Mutating a nanobody against a Chlamydomonas HicB-like antitoxin domain protein

The starting design was a 118-residue nanobody that sat across strands, helices and loops of its target, a HicB-like antitoxin domain-containing protein from Chlamydomonas. All structures and outcomes here were predicted by computer, and none was tested experimentally.

Target sequence: MKVSFVGVHFVFGPEWNEIWVPDVGGACVMASSIDEAMADITSQLEACLEDYTDTGRDIPPASDEAKAMVKAADMLKDFQVEMPGAYPQPTAQHVVVVTCELMDGRDSANVPSSYVPSGPDKGKHQPIYAK

Starting nanobody: QVQLQESGGGLVQAGGSLRLSCAASGTIFSFNLMGWYRQAPGKERELVAGIFLRGITNYADSVKSRFTISRDNAKNTVYLQMNSLKPEDTAVYYCAAYSFNPNLASYWGQGTQVTVSS

Here is the predicted structure of the unmutated complex.
């Protein structure tokens, strides 16, 4: 079964792209390009969700785009308090949709509200809107 | 239990060099960010240098060109080469590490004193 979450793409500098999926702890990646970041976050999200199903936990509910953007901004702010100066201010941030395959029999029970992309190309980078 | 252990601090004359090391133990995972902070008496803790898992580095302006950060992911160890030391570099230097997994967590060493005499 396919599941989707909203991710936030931060641009921190040249060849410094990060995608954070704020609803799923540990679903964060860093890459030199957005295309690489999208591929990496797809694999990372799948691994994080497998940990939920392997331990019998419910998969977290997916936020909409506005809520995911706020959550990711709050996570960055909290990190900047914990480790001041570690990250520069992002020069851009965009909403992305991250879709992965969830293979166990808990899909319908564990995803009470999954994000449904509005575009045709699930699993690809589709910047909708940032800020 | 994740533990960070600093070494290499000490007393050095201005213009001298020191190399700090920080080894992480109690984990099998690599950190997303490792780095060094410093705190002088009466001042706030400040970033000196950070190095991300993919090798991106970040330096305080006051140490650029004089300090070099590197990491050995196989040893879970971060290094700070400090050249052309100045009295203003005198501080306690703390190793820091950051992980996203399973939740956001920062880890801090006990600190090592660096004293640069004029």
């Amino acid at each position: 079964m396919k599941v989707s979450f909203v991710g936030v793409h931060f641009v921190f500098g040249p060849e410094w792209n990060e995608i954070w999926v704020p609803d799923v702890g540990g679903a964060c990646v860093m890459a030199s390009s957005i295309d690489e970041a999208m591929a990496d976050i797809t694999s990372q999200l799948e691994a994080c969700l497998e940990d939920y199903t392997d331990t019998g936990r419910d998969i977290p509910p997916a936020s909409d785009e506005a809520k995911a953007m706020v959550k990711a901004a709050d996570m960055l702010k909290d990190f900047q308090v914990e480790m001041p100066g570690a990250y520069p201010q992002p020069t851009a941030q965009h909403v992305v949709v991250v879709t992965c395959e969830l293979m166990d029999g808990r899909d319908s029970a564990n995803v009470p509200s999954s994000y449904v992309p509005s575009g045709p190309d699930k699993g690809k980078h589709q910047p909708i809107y940032a800020k | 239990q994740v533990q960070l252990q600093e070494s290499g601090g000490g007393l050095v004359q201005a213009g001298g060099s020191l190399r700090l090391s920080c080894a992480a133990s109690g984990t099998i995972f690599s950190f997303n960010l490792m780095g060094w902070y410093r705190q002088a008496p009466g001042k706030e803790r400040e970033l000196v240098a950070g190095i991300f898992l993919r090798g991106i580095t970040n330096y305080a302006d006051s140490v650029k060109s004089r300090f070099t950060i590197s990491r050995d992911n196989a040893k879970n160890t971060v290094y700070l080469q400090m050249n052309s030391l100045k009295p203003e570099d005198t501080a306690v230097y703390y190793c820091a590490a950051y992980s996203f997994n399973p939740n956001l967590a920062s880890y801090w060493g006990q600190g090592t004193q660096v004293t640069v005499s004029s």

Residues are numbered sequentially along each chain, not by an antibody scheme. The binder's Leu33, Tyr37 and Tyr98 gathered around target Met83, and its Ser106 hydrogen-bonded to target Glu82. In CDR2, Phe52 lay against target Trp16, Met30 and Tyr87, while Arg54 formed salt bridges with target Glu36 and Asp40. Each new design was made from, and compared with, the best so far, called the incumbent.

1. The first design had tyrosine in place of Asn32, which had no stable target contact, and serine in place of Asn101, which grazed target Gly26 and Gln44. Predicted affinity rose, and it became the incumbent. In a shifted pose, Tyr32 hydrogen-bonded to target Glu18 and lay against Cys28 and Met30, while Ser101 stayed peripheral. Tyrosine plausibly reached surface that asparagine could not, although neither mutation was tested alone.

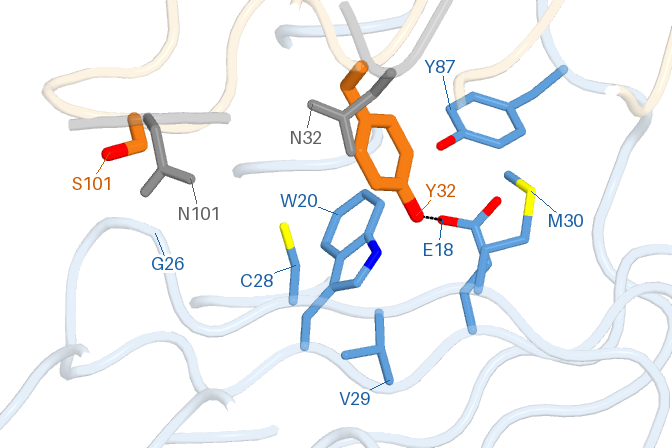
Tyrosine and serine in place of Asn32 and Asn101 (old side chains gray, new orange), with target Glu18, Gly26, Cys28 and Met30 in blue. In every panel, a dashed line is a polar contact in that particular model; some don't hold up in repeat predictions, and the text doesn't count them.

2. Isoleucine went in place of Leu33, which touched target Phe79 and Met83; valine in place of Ile56, which touched target Trp16 and Met30; and serine in place of Asn58, which hydrogen-bonded to the target backbone at Gly85 and Ala86. The design came out far behind in the prediction and was dropped. It could not be placed reliably on the target, so contacts offered no explanation.

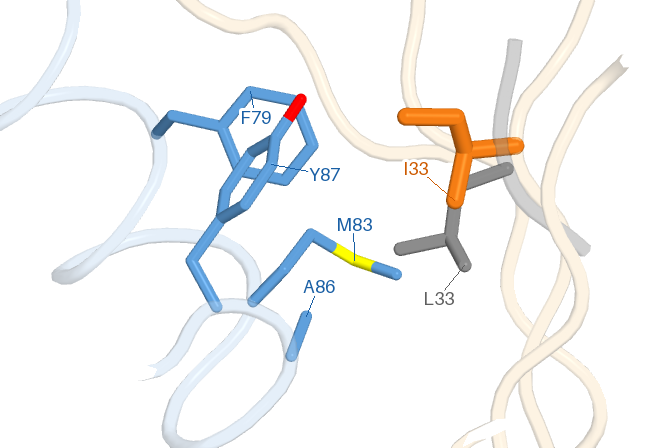
Isoleucine in place of Leu33, overlaid on the earlier pose, near target Phe79, Met83 and Tyr87.

3. Isoleucine in place of Leu33, the neighbour of target Phe79 and Met83, was combined with glycine in place of Ala97 and leucine in place of Ser101, which skimmed target Met83 and Gly26 respectively. This design greatly underperformed in silico and was discarded. Leu101 met target Gly26, but Ile33 and binder Trp108 lost target Met83. Poorer burial of that methionine may have been costly, as may glycine's flexibility.

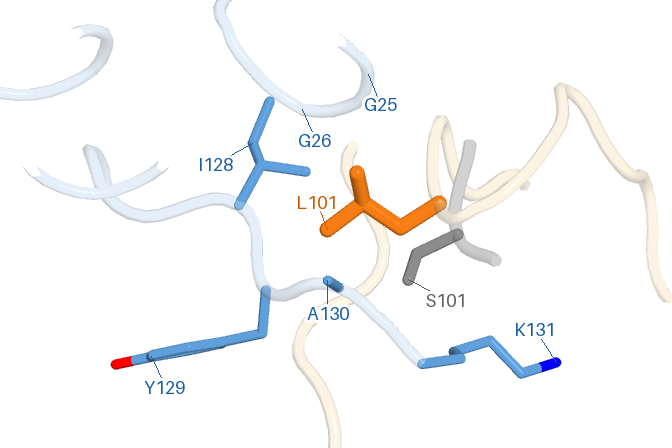
Leucine in place of Ser101, near target Gly25 and Gly26.

4. The sole mutation was valine in place of Phe100, which rested on target Trp20, Cys28 and Phe79. The modelled interaction got stronger, and valine was kept. It only brushed target Pro127, but the pose moved: Tyr32 switched its hydrogen bond from target Glu18 to Tyr87, and binder Asn58 met target Trp16. Valine's own contacts did not explain the gain; perhaps removing the bulky ring let the binder settle better.

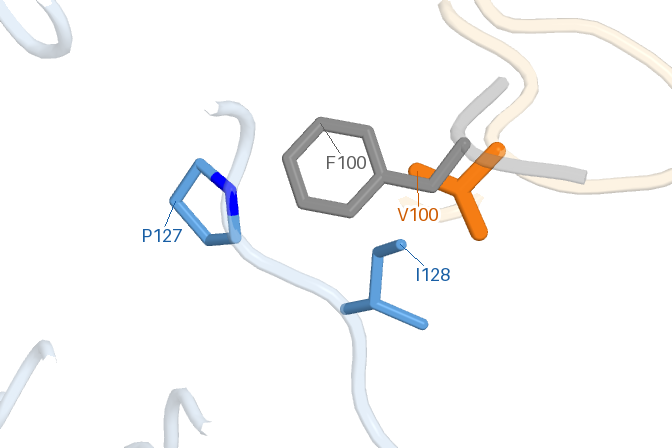
Valine in place of Phe100, with the old binder overlaid on the new pose, near target Pro127 and Ile128.

5. Next came valine in place of Phe29 and asparagine in place of Leu53, both without lasting target contact, and leucine in place of Tyr98, which touched target Phe79, Glu82 and Met83. The design was superior by the score and took over. Leu98 kept the same partners, the other two remained out of contact, and a shift in pose returned Tyr32 to target Glu18 and Cys28. Leucine may have fitted the largely hydrophobic patch better, though its contribution was not isolated.

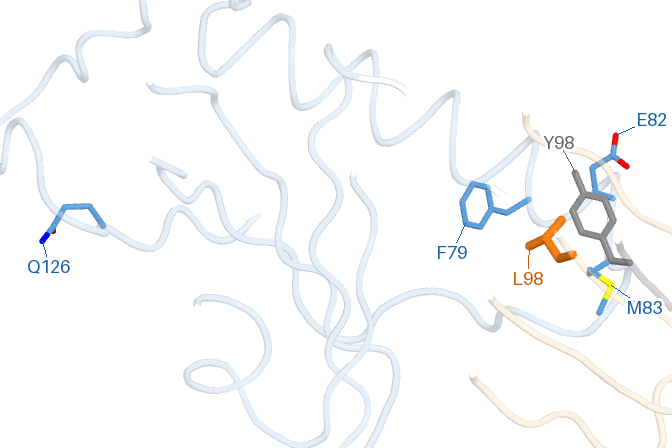
Leucine in place of Tyr98, beside target Phe79, Glu82 and Met83.

6. This design carried valine in place of Ile56, which touched target Met30, Ala31 and Ser32; tyrosine in place of Leu98, which touched target Phe79, Glu82 and Met83; and asparagine in place of Ser106, which hydrogen-bonded to target Glu82. Predicted affinity fell sharply, and the incumbent stayed. Val56 retained only target Met30, Tyr98 lost target Glu82, and Asn106 touched that glutamate without hydrogen-bonding. Losing the serine's bonds was one likely cost.

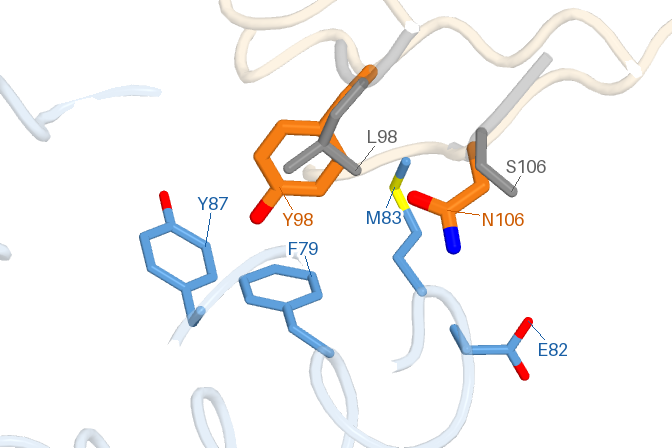
Tyrosine and asparagine in place of Leu98 and Ser106, with target Phe79, Glu82 and Met83.

7. Tyrosine was put in place of Ala96, which sat against target Met83, and lysine in place of Ala105, which grazed target Glu82. The modelled interaction got much weaker, so neither was kept. Tyr96 still touched target Met83, but binder Leu33 no longer did, and Lys105 found no steady partner. The large ring may have crowded a site suited to a small side chain.

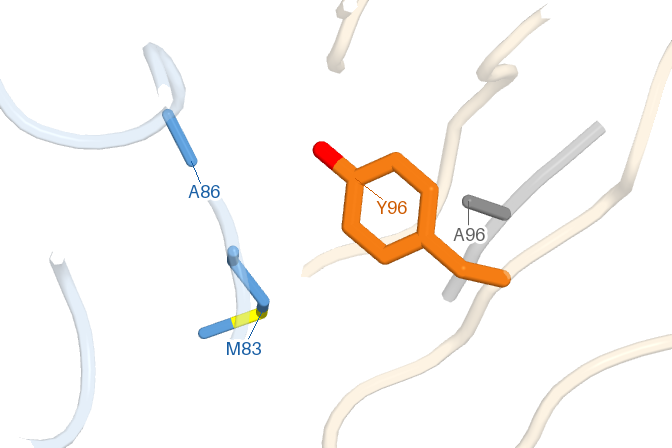
Tyrosine in place of Ala96, near target Met83 and Ala86.

8. Methionine in place of Tyr32, which hydrogen-bonded to target Glu18 and the backbone of target Val29, accompanied tyrosine in place of Leu98, which lay on target Phe79, Glu82 and Met83. The design was far inferior by the score and was set aside. Met32 touched target Val29 and Met30 but, lacking a hydroxyl, formed neither bond, and Tyr98 again lost target Glu82. Either mutation could have been responsible.

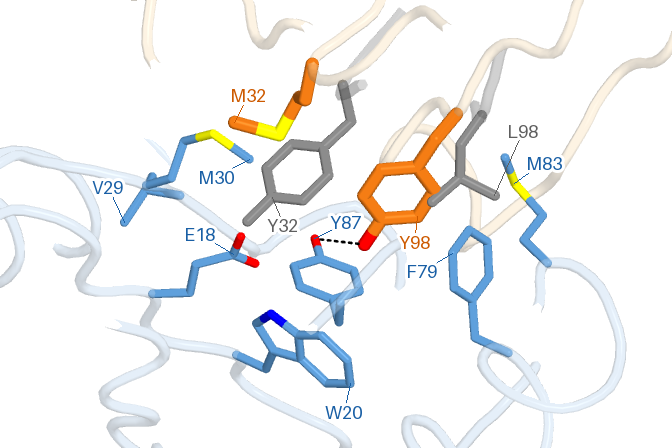
Methionine and tyrosine in place of Tyr32 and Leu98, with target Glu18, Val29, Phe79 and Met83.

9. Tyrosine was tried alone in place of Ser106, which hydrogen-bonded to both side chain and backbone of target Glu82. The design underperformed in silico, and serine stayed. Tyr106 spread over target Phe79, Glu82 and Met83 without those bonds, while Tyr32 lost some packing. Broader contact apparently could not replace the close polar fit of serine, which asparagine had also failed to reproduce.

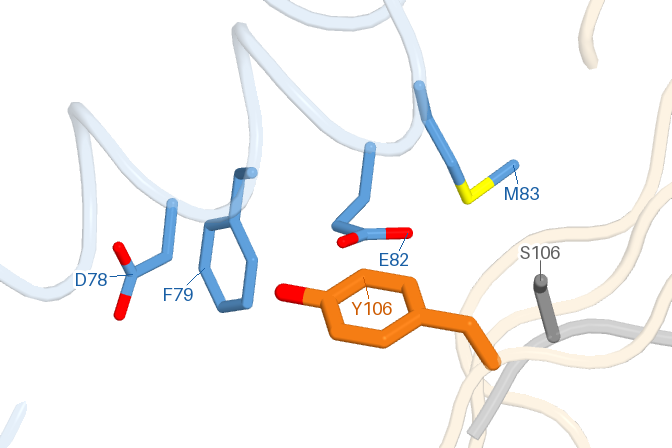
Tyrosine in place of Ser106, beside target Asp78, Phe79, Glu82 and Met83.

10. Another single mutation put tyrosine in place of Phe52, which touched target Trp16, Glu18, Met30 and Tyr87. Predicted affinity was about unchanged, and the incumbent remained. Tyr52 kept target Trp16 and Met30 and hydrogen-bonded to the backbone of target Ala86, but gave up its other partners. The gains and losses seemed to cancel.

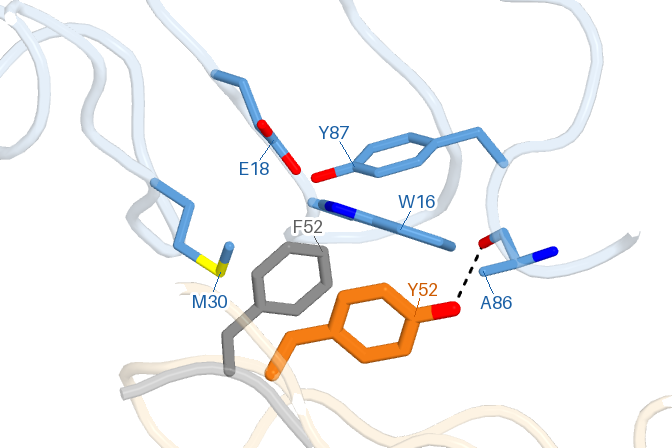
Tyrosine in place of Phe52, with target Trp16, Met30 and Ala86.

11. Histidine went in place of Tyr32, which bonded to target Glu18 and Val29 and touched Cys28 and Phe79, and arginine in place of Ile56, which lay along target Met30 to Ser32. The design came out behind in the prediction and was dropped. His32 hydrogen-bonded to target Glu18 and Tyr87 but lost the Val29 backbone bond and Phe79; Arg56 kept only target Met30. Histidine's shorter reach, or the loss of isoleucine's packing, may have mattered.

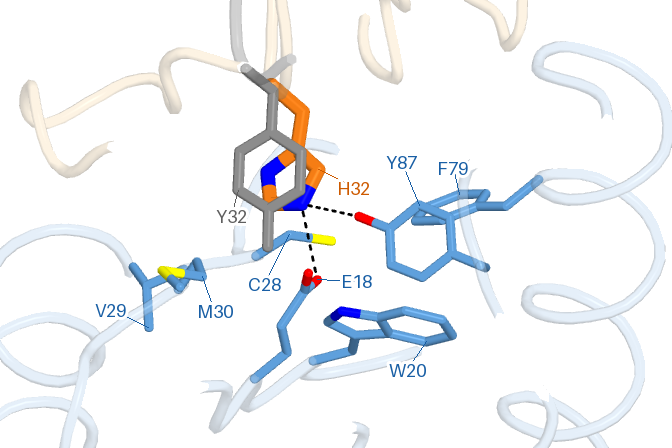
Histidine in place of Tyr32, with target Glu18, Val29, Phe79 and Tyr87.

12. Arginine in place of Ser30, which had no regular target partner, was paired with valine in place of Leu104, which touched target Asp78, Phe79 and Glu82. The design outperformed the incumbent in silico and replaced it. Arg30 made no steady contact, Val104 kept target Asp78 and Phe79, and binder Val100 gained target Cys28, while some contacts elsewhere lapsed. These changes gave no clear explanation, though added positive charge might have suited the acidic target.

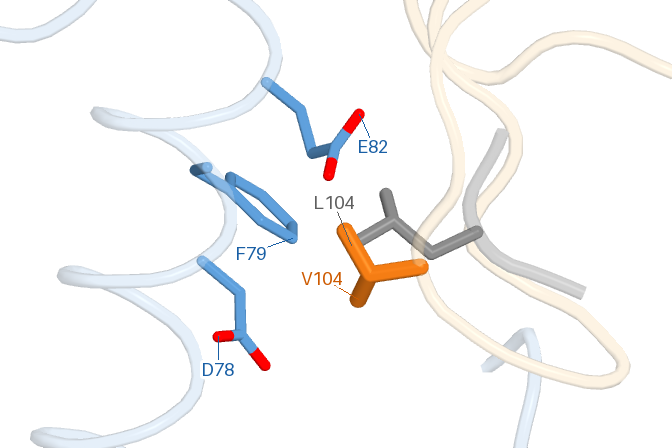
Valine in place of Leu104, beside target Asp78, Phe79 and Glu82.

13. This design had tyrosine in place of Phe52, then touching target Glu18 and Met30; methionine in place of Asn58, which grazed target Trp16; and aspartate in place of Ser99, which lacked stable contact. It came out ahead in the prediction, and all three were carried forward. Tyr52 hydrogen-bonded to target Trp16, Glu18 and Tyr87, Met58 settled against that tryptophan, and Asp99 stayed free. Binder Val100 gained a backbone-to-backbone hydrogen bond with target Gly26. Since Tyr52 alone had been neutral, the benefit probably involved the other mutations.

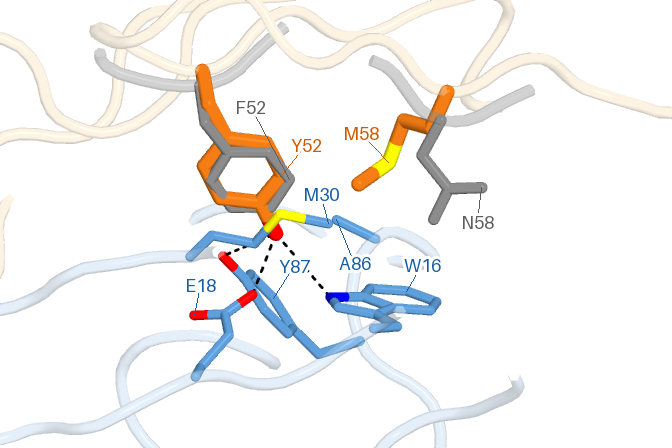
Tyrosine and methionine in place of Phe52 and Asn58, with target Trp16, Glu18, Met30 and Tyr87.

14. Phenylalanine went in place of Tyr52, which bonded to target Trp16, Glu18 and Tyr87, and threonine in place of Val100, which touched target Gly26, Cys28 and Phe79. The design was roughly level by the score and was not adopted. Phe52 lost the hydrogen bonds but kept its packing, and Thr100, shaped much like valine, retained the backbone bond to target Gly26. This suggested that the ring at position 52 mattered more than its hydroxyl.

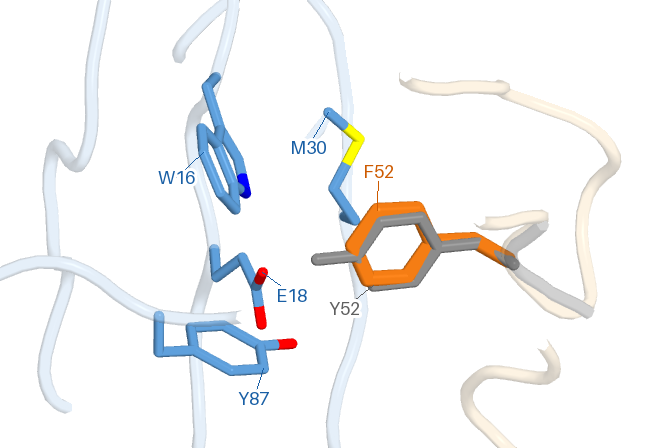
Phenylalanine in place of Tyr52, with target Trp16, Glu18, Met30 and Tyr87.

15. Glutamate was put in place of Tyr32, a hydrogen-bond partner of target Glu18; lysine in place of Leu33, which touched target Met83 and Tyr87; and asparagine in place of Arg54, which formed a salt bridge with target Asp40. Predicted affinity fell steeply, and the incumbent stood. No dependable pose emerged. Repulsion from target Glu18, a charge in a hydrophobic site and the missing salt bridge were all possible causes.

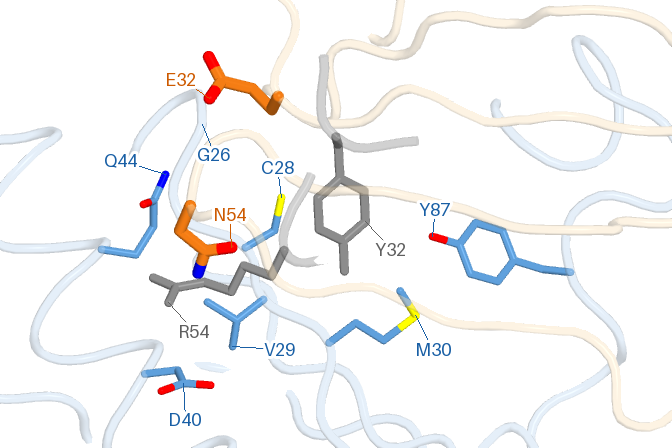
Glutamate and asparagine in place of Tyr32 and Arg54, with target Cys28, Val29, Met30 and Asp40.

16. The same positions received valine in place of Tyr32, methionine in place of Leu33 and tyrosine in place of Arg54, whose partners included target Glu18, Met83 and Asp40 respectively. The modelled interaction got far weaker, and the design was discarded. Val32 merely brushed target Tyr87, Met33 touched target Met83 and Ala86, and Tyr54 lay on target Met30. Binder Tyr52 also parted from target Glu18. Nonpolar contact apparently did not compensate for the lost polar interactions.

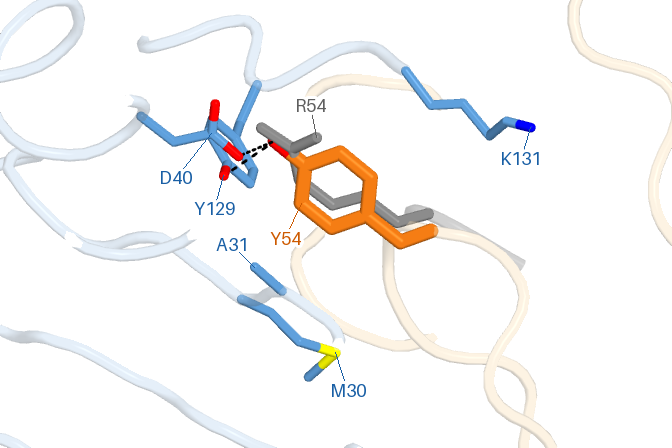
Tyrosine in place of Arg54, with the old binder overlaid on the new pose, near target Met30, Ala31 and Asp40.

Design 13 was the best overall. It came out far ahead of the starting nanobody in the prediction, and its interface was modelled with confidence.

Its sequence: QVQLQESGGGLVQAGGSLRLSCAASGTIVRFYLMGWYRQAPGKERELVAGIYNRGITMYADSVKSRFTISRDNAKNTVYLQMNSLKPEDTAVYYCAALDVSPNVASYWGQGTQVTVSS

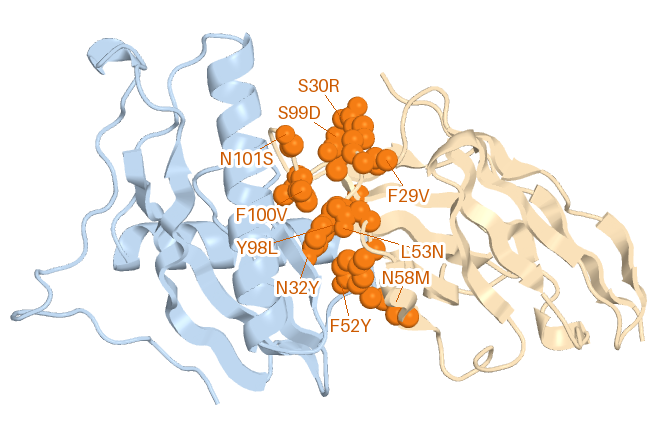
The final complex, with the target pale blue, the binder pale orange and side chains that differ from the start as orange spheres.

On the target's strands, the predictions favored tyrosine at binder position 32, long enough to hydrogen-bond to target Glu18 and the Val29 backbone. Either phenylalanine or tyrosine served at 52. The best design also had hydrophobic Ile56 and Met58 against target Met30 and Trp16, and Arg54 paired with target Asp40. At 100, compact valine was preferred to phenylalanine, and threonine appeared tolerable.

Around target Phe79, Glu82 and Met83, the predictions favored modest aliphatic side chains on the binder: leucine at 33 and 98, alanine at 96 and valine at 104. Alongside them, Ser106 hydrogen-bonded to target Glu82 and the unmutated Tyr37 to the target backbone. The changes to avoid were larger side chains at 96, 98 or 106 and replacement of Tyr32, Leu33, Arg54 or Ile56. Apart from those at 52, 100 and 106, these preferences rested on combined mutations and were correspondingly less certain.